# Side-chain substitutions in a minibinder against a DUF4280 protein

The target is a DUF4280 domain-containing protein from Bacillales.

Target sequence: MQAGPIIVNDGAGGEQKSYVVAGAILSCSFGTQLNRLKIPMCHGVHLKDKAQLSIADYVPGVHIMPFGNCFSRLNPAVQNGQFDTEGLQKAPCVPQILSAWVGGKSDVLVEGEPALLSSCTNSCVFSGSIRIEDDGQELGGTSLGSSGSSNQSMMEY

Starting binder: EDDLERFLDHPAFQEIAKNPEDAARAFANFFENHALARGDGSRRGRRILRRMVRRFLERFPEARDYLEEQFGDFLDDD

Co-folded model of the target and the binder:
Amino acid sequence: MQAGPIIVNDGAGGEQKSYVVAGAILSCSFGTQLNRLKIPMCHGVHLKDKAQLSIADYVPGVHIMPFGNCFSRLNPAVQNGQFDTEGLQKAPCVPQILSAWVGGKSDVLVEGEPALLSSCTNSCVFSGSIRIEDDGQELGGTSLGSSGSSNQSMMEY
Amino acid sequence: EDDLERFLDHPAFQEIAKNPEDAARAFANFFENHALARGDGSRRGRRILRRMVRRFLERFPEARDYLEEQFGDFLDDD
Repeated sequence: MQAGPIIVNDGAGGEQKSYVVAGAILSCSFGTQLNRLKIPMCHGVHLKDKAQLSIADYVPGVHIMPFGNCFSRLNPAVQNGQFDTEGLQKAPCVPQILSAWVGGKSDVLVEGEPALLSSCTNSCVFSGSIRIEDDGQELGGTSLGSSGSSNQSMMEY
Repeated sequence: EDDLERFLDHPAFQEIAKNPEDAARAFANFFENHALARGDGSRRGRRILRRMVRRFLERFPEARDYLEEQFGDFLDDD
């Protein structure tokens, strides 16, 4: 019945943050395309029938999908890469992400790890800033996690 | 910290770090990602962030001038 993303209500009147689910949309500051945050096996927790994620869901090629091509000059593949029609030198994105998302909800655990929030950040060794552009809750997107237990959360604004 | 050593020891970063300017640029991005989480204004948070910068510069001292260009006054203890 209730529409809209499930929002973190901290009572402080702070910036609006939301829980992140499988199918969320990510960006990289050196990526030519947005892509999805995926999970091959659900943690067993769902929001609106979509798998809820944690800060531990950061493994490149498993959770964080490539951002099309990369144009970071720090990436050696880019230095040897093809030029596009606008003269931008680029190569396929192979994300180099070494750590968990920063800024999770420490008091809400998903399989023992802080819940992933829309405000969380990560980075790539080639100097790409990785950000969550859409939490995935209202997308018609794919839940790439498993179809596990159906736990629905109440939505509050 | 553990995330810093993993970053500095990574083969991709080691290749980047052959150029001190590139080392500074890549570290600045890593630092800013962590500063967003740990920059709560507390004394402990600021101490952790300063220690991260110090440990980077101990391993890559030639990056100092370039890092100051990225961070400005944050490196005011030099």

All structures and binding effects here are computed estimates that still need testing in the laboratory.

## Helix 3 and the target's strands

The first design changes the binder from I to M at position 16, D to I at 22 and N to Q at 33. I16, in helix 2, packs against target L74, V125 and F126. In helix 3, D22 touches target L74, while N33 lies on T121, N122 and S123 and forms hydrogen bonds there. This variant is predicted to bind worse than its parent, the best design so far. It has no reliable modelled pose to explain why, and the starting binder remains the parent.

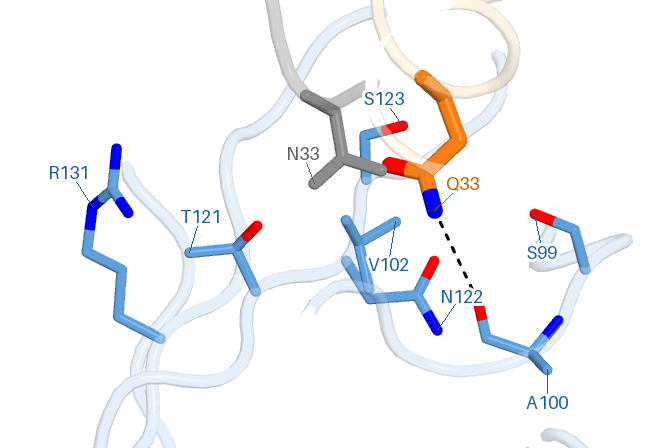
N to Q at position 33 near target T121, N122 and S123, with the old side chain gray, the new one orange and target residues blue. In every panel, a dashed line is a polar contact in that particular model; the text follows the consensus of the predictions, so the two can differ.

Next come N to Y at position 29 and F to I at 30. N29 hydrogen-bonds to target S129 and the G128 backbone, while F30 grazes S123. According to the prediction, the pair makes the binder far worse at holding the target. No dependable pose emerges, though tyrosine may be too bulky for this polar site.

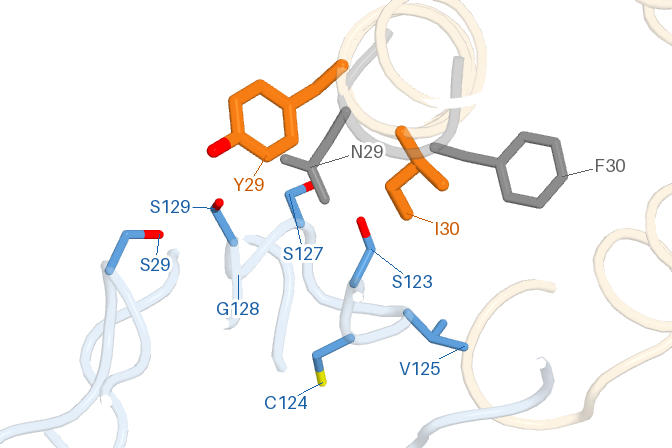
N to Y at 29 and F to I at 30, beside target S123 and S127 to S129.

## Around target R73 and L74

Another design substitutes D to Y at position 22 and R to E at 25, both of which rest on target L74. The variant is expected to bind more strongly, and it becomes the parent. Y22 packs on target R73 and L74. E25 keeps the L74 contact, forms a salt bridge with R73 and hydrogen-bonds to S127 through the backbone. Binder E21 also pairs with R73. Replacing a positive charge with a negative one beside an arginine is a plausible benefit, although the tyrosine may contribute too.

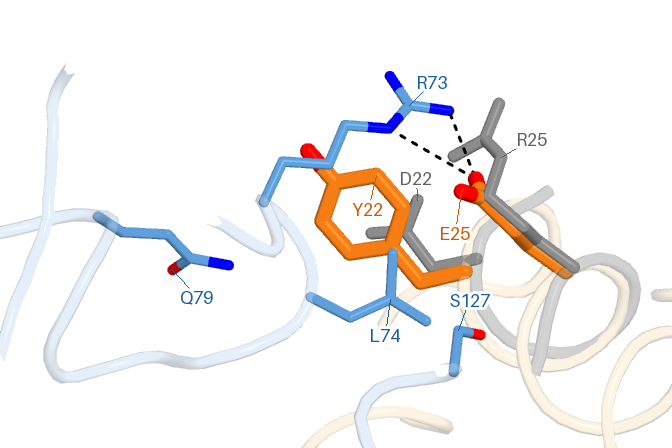
R to E at 25 and D to Y at 22, beside target R73 and L74.

The next substitutions are D to N at position 9, H to F at 10, Y to D at 22 and L to K at 36. D9 has no lasting contact, loop residue H10 touches target L98, Y22 covers R73 and L74, and L36 brushes T121 and R131. This variant is predicted to keep about the same affinity, so the parent stays. F10 spreads over target Q96, L98 and V125, and D22 forms a salt bridge with R73 as binder E21 loses its own. K36 sits near the like charge of target R131. Gains and costs may cancel.

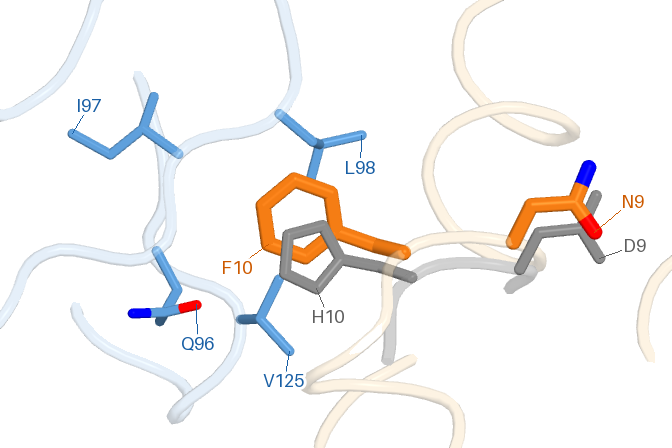
H to F at 10 and D to N at 9, with target Q96, L98 and V125.

Now take A to F at position 12 and Y to K at 22. A12, in helix 2, fits against target V125 and F126, and Y22 against R73 and L74. Introducing the pair is expected to lower binding. F12 reaches target P76, Q96 and F126, but both it and binder I16 lose V125. K22 brings positive charge close to target R73. Repulsion, a displaced helix or both could be responsible.

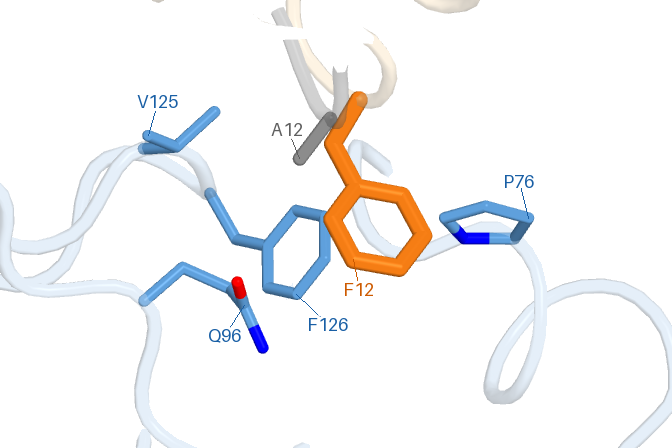
A to F at 12, among target P76, Q96, V125 and F126.

## The strands and the loop around target L98

The following design has L to M at position 8, H to N at 10 and N to H at 33. L8 makes no steady contact, H10 leans on target L98, and N33 hydrogen-bonds to T121 and the N122 backbone. This variant is predicted to bind the target better and takes over as parent. M8 makes no steady contact either, N10 still touches L98, and H33 packs on target V102, N122 and S123. Its ring may cover this surface better. However, N33's hydrogen bonds, the E21 salt bridge and N29's bond to target S129 all disappear, so the contacts offer only a partial explanation.

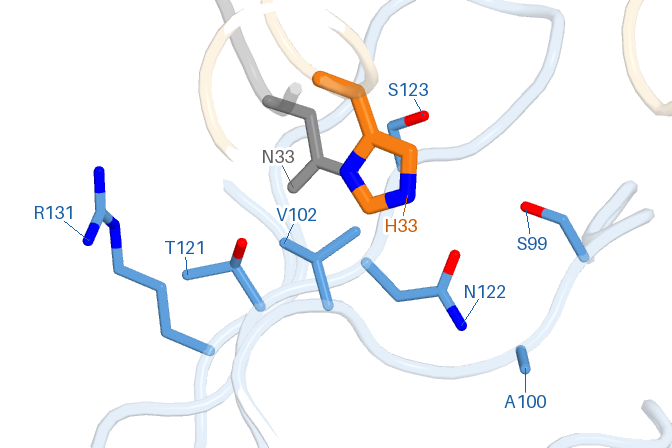
N to H at 33, beside target V102 and T121 to S123.

Consider D to A at position 2, E to Q at 15 and H to Q at 33. D2 has no regular partner, E15 lies on target P76, and H33 spans V102, N122 and S123. By the prediction, these substitutions leave the binder much worse at holding the target. Q15 hardly reaches P76, and Q33 retains only S123. A flexible amide seems a poor replacement for the ring, though position 15 may share the cost.

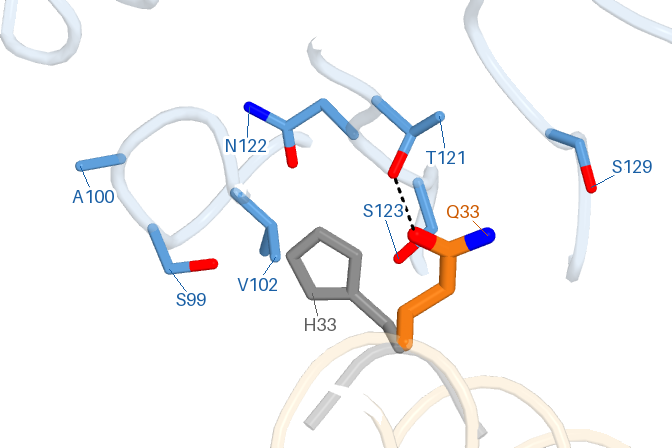
H to Q at 33, with target V102, N122 and S123.

The next design combines D to V at position 3, F to L at 7, N to H at 29 and H to Q at 34. D3 and H34 skim target S99, F7 touches V125, and N29 rests on S127. The variant is computed to bind more strongly and is the new parent. V3 packs on target S99, L7 on L98 and V125, and binder F13 now meets V125. Q34 still only skims S99. H29 lies over target S127 and S129 and hydrogen-bonds to the S127 and G128 backbone. Better nonpolar packing and the polar ring may both help.

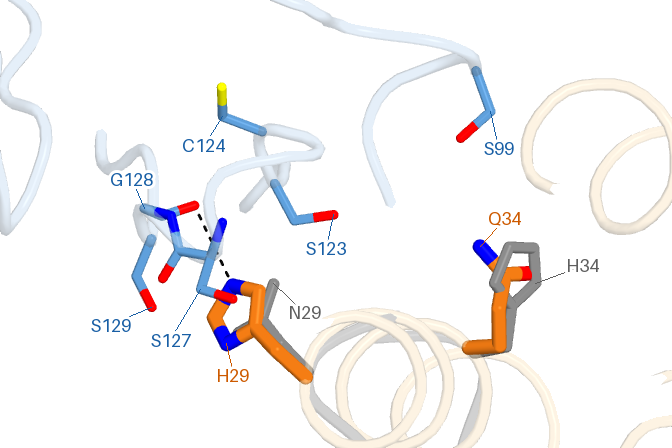
N to H at 29 and H to Q at 34, with target S99 and S127 to S129.

Next are R to V at position 6, E to V at 25 and H back to N at 29. R6 hydrogen-bonds to the target's L98 backbone, E25 pairs with R73, and H29 bonds to the S127 and G128 backbone. This variant is predicted to lose much of its affinity. The valines touch target L98 and L74, but their side chains can form neither hydrogen bonds nor salt bridges. N29 bonds to the C124 backbone instead. Losing several polar anchors together is the likely cause.

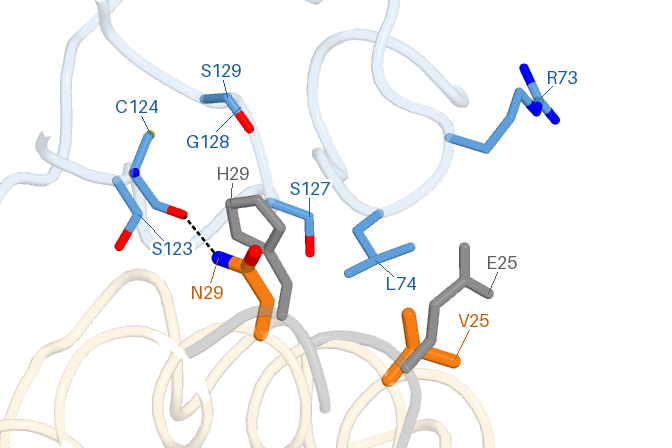
H to N at 29 and E to V at 25, with target R73, L74, C124 and S127.

## Helix 2 and the patch around target V125

This design carries F to P at position 13, I to T at 16, E to Q at 25 and L to F at 36. F13 touches target V125, I16 covers L74, V125 and F126, E25 pairs with R73, and L36 brushes V102 and T121. Introducing all four is expected to lower binding sharply. The model cannot place the binder with confidence. Proline may disrupt helix 2, while threonine offers less nonpolar surface and glutamine lacks the charge.

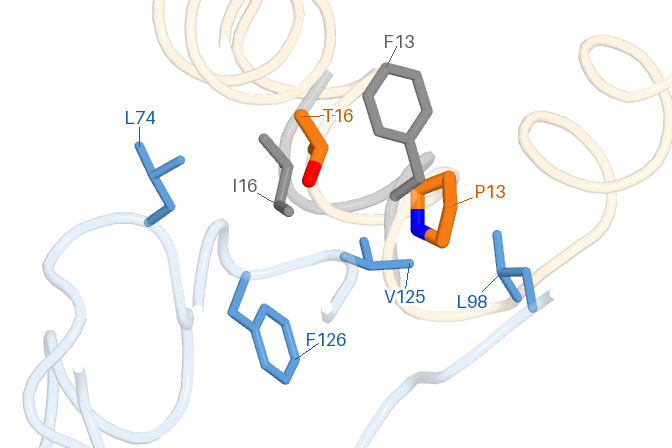
I to T at 16 and F to P at 13, overlaid on the parent's pose near target L74, V125 and F126.

Within helix 2, take E to Q at position 15 and I to G at 16. E15 rests on target P76, and I16 on L74, V125 and F126. The variant is predicted to bind far worse. Neither new residue holds a steady contact, and binder H29 loses target G128 and S129. New hydrogen bonds, from binder R6 to target Y58 and from Y22 to the L74 backbone, apparently do not compensate. Glycine likely leaves the hydrophobic patch uncovered and loosens the helix.

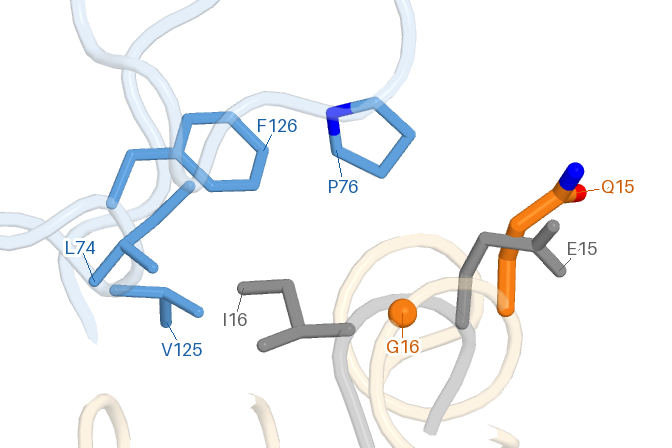
I to G at 16 and E to Q at 15, facing target L74, P76, V125 and F126.

## Where helices 1 and 3 meet the target

Now come Y to E at position 22, which touches target L74, and H to L at 29, which bonds to the S127 and G128 backbone. According to the prediction, the binder becomes worse at holding the target. E22 keeps L74 but forms no salt bridge with R73. L29 touches only S127, and its side chain cannot hydrogen-bond, which may account for the decline.

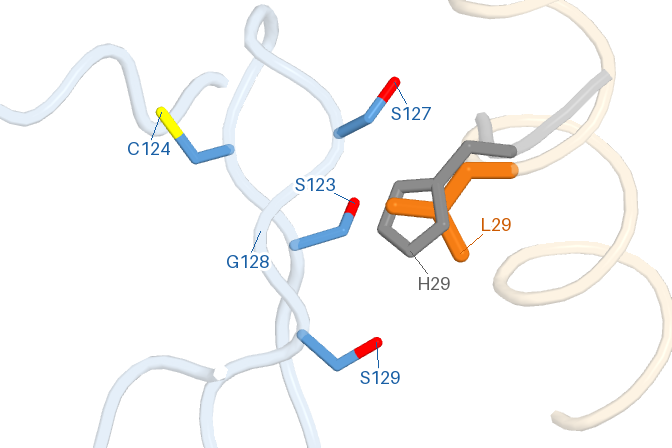
H to L at 29, over target S127, G128 and S129.

Another design has L to S at position 7, A to L at 12, E to S at 25 and H to N at 33. L7 packs on target L98 and V125, A12 on Q96 and F126, and H33 on V102 and T121 to S123, while E25 pairs with R73. The variant is expected to bind much less strongly. With no trustworthy pose and so many contact sites altered, the cause cannot be singled out.

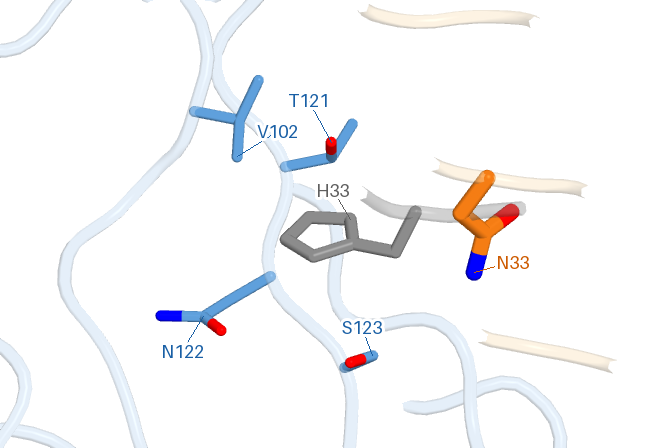
H to N at 33, superposed on the parent's pose beside target V102 and T121 to S123.

Next are R to M at position 6, A to L at 26 and Q to K at 34. R6 bonds to the target's L98 backbone, A26 lightly touches L74, V125 and S127, and Q34 grazes S99. This variant is predicted to suffer a large loss of affinity. M6 touches L98 without the hydrogen bond, and K34 has no steady partner. L26 presses on target L74 and S127, and binder F30 gains contacts, but V3, F13 and E15 lose theirs. The larger residue at 26 may shift how the binder sits.

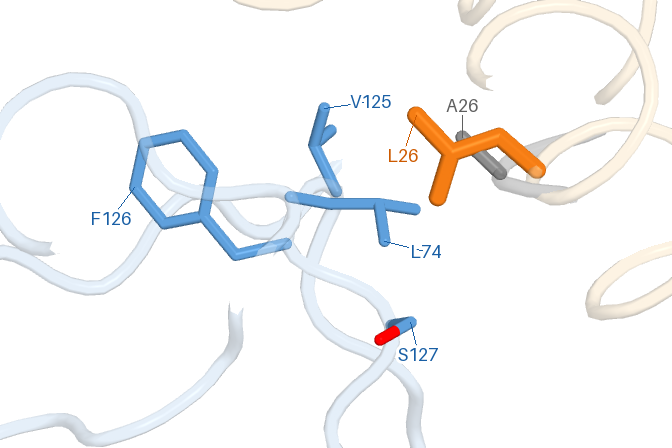
A to L at 26, facing target L74, V125 and S127.

The following substitutions are L to H at position 7, which packs on target L98 and V125, and E to D at 15, which lies on P76. Introducing them is expected to lower binding. Both new residues only graze their partners, and binder V3 loses target S99. Histidine is probably too polar for its nonpolar neighbors, and aspartate may be too short.

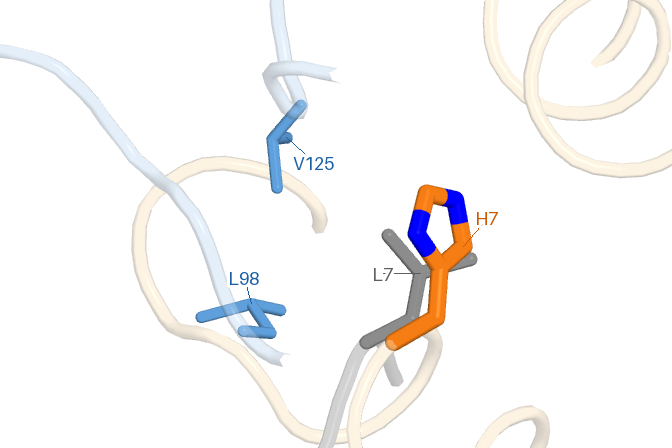
L to H at 7, next to target L98 and V125.

## The binder's periphery

This design substitutes E to D at position 1, at the chain's start, and V to L at 53, in helix 4. Neither old residue steadily touches the target. The variant is predicted to bind better, and it becomes the parent. The new residues make no steady contact either, and binder V3 loses its packing on target S99, so the contacts do not explain the gain. An effect on the binder's own fold is possible.

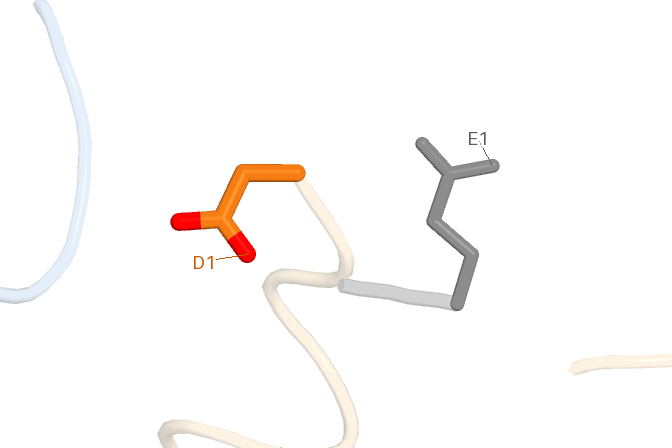
E to D at 1, with the old binder laid onto the new pose and no target residue close enough to draw.

## Helix 3 between target R73 and S129

Take E to Y at position 25, the partner of target R73, and H to T at 29, which bonds to the S127 and G128 backbone. The prediction is that the binder holds the target less well. Y25 touches L74 but has no salt bridge. T29 hydrogen-bonds to S127 yet misses G128 and S129, and binder H33 loses its hydrogen bonds to target T121. Helix 3 appears less firmly anchored along its length.

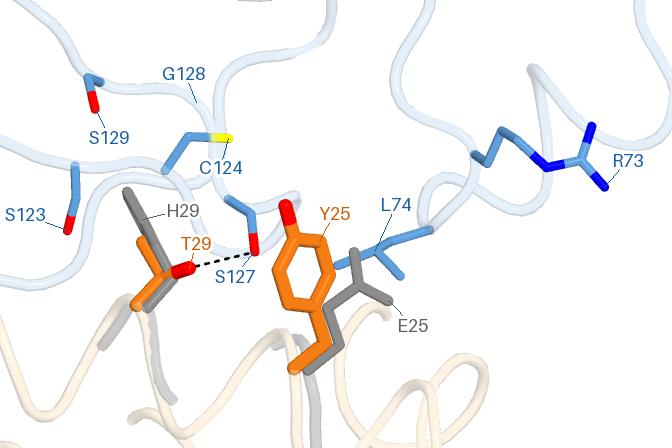
H to T at 29 and E to Y at 25, with target R73, L74 and S127 to S129.

Then come V to W at position 3, which brushes target L98 and S99, and Y to Q at 22, which rests on L74. The variant is computed to bind less strongly. W3 finds no stable contact, Q22 still touches L74, and binder H33 loses its bond to the target's T121 backbone. The contacts say little about why.

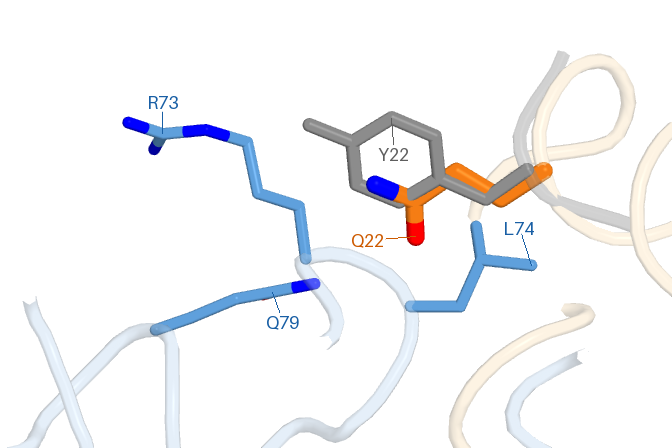
Y to Q at 22, beside target R73, L74 and Q79.

Another pair is E to M at position 25, which pairs with target R73, and A to W at 26, which just reaches L74, V125 and S127. This variant is predicted to lose a great deal of affinity, and its pose is uncertain. Methionine cannot form the salt bridge, and tryptophan may not fit where alanine does.

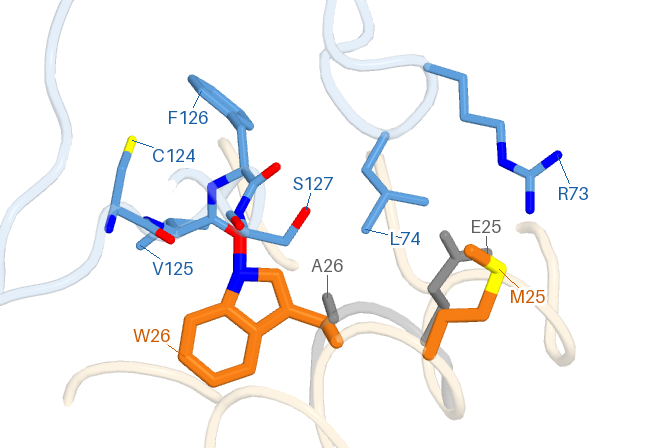
A to W at 26 and E to M at 25, near target R73, L74 and V125 to S127.

## What the target asks of a binder

The best design is the parent that gains D1 and L53. It also carries V3, L7, M8, N10, Y22, E25, H29, H33 and Q34. It has a confidently modelled interface and is predicted to bind far better than the starting binder.

Final binder: DDVLERLMDNPAFQEIAKNPEYAAEAFAHFFEHQALARGDGSRRGRRILRRMLRRFLERFPEARDYLEEQFGDFLDDD

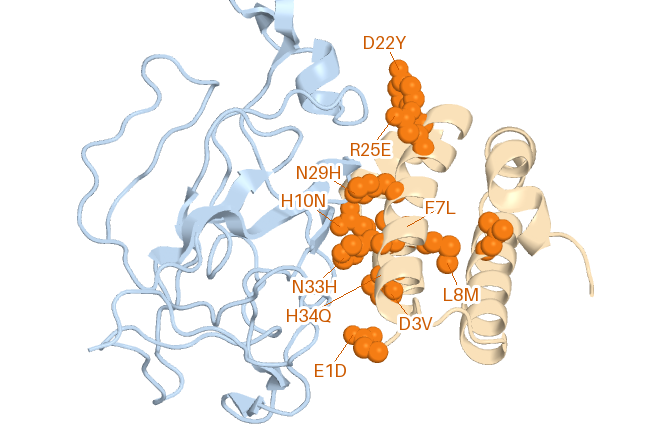
The final complex, with the target pale blue, the binder pale orange and side chains that differ from the start as orange spheres.

Because every design changes several residues, preferences at single positions are inferences. Along binder helix 3, the predictions favor glutamate at 25 to pair with target R73, and histidines at 29 and 33. These rings combine packing with hydrogen bonds, H29 at target S127 to S129 and H33 around V102 and T121 to S123. Tyrosine suits position 22 on target L74, although a design with aspartate there fares about as well.

The predictions also favor nonpolar binder residues L7, F13 and I16 over the patch formed by target L74, L98, V125 and F126. Around it, R6 bonds to the target's L98 backbone, N10 bonds to Q96, and E15 rests on P76.

They disfavor positive charge near target R73, bulky replacements for alanine at binder positions 12 and 26, proline or glycine in helix 2, and nonpolar replacements for the polar anchors at 6, 25 and 29.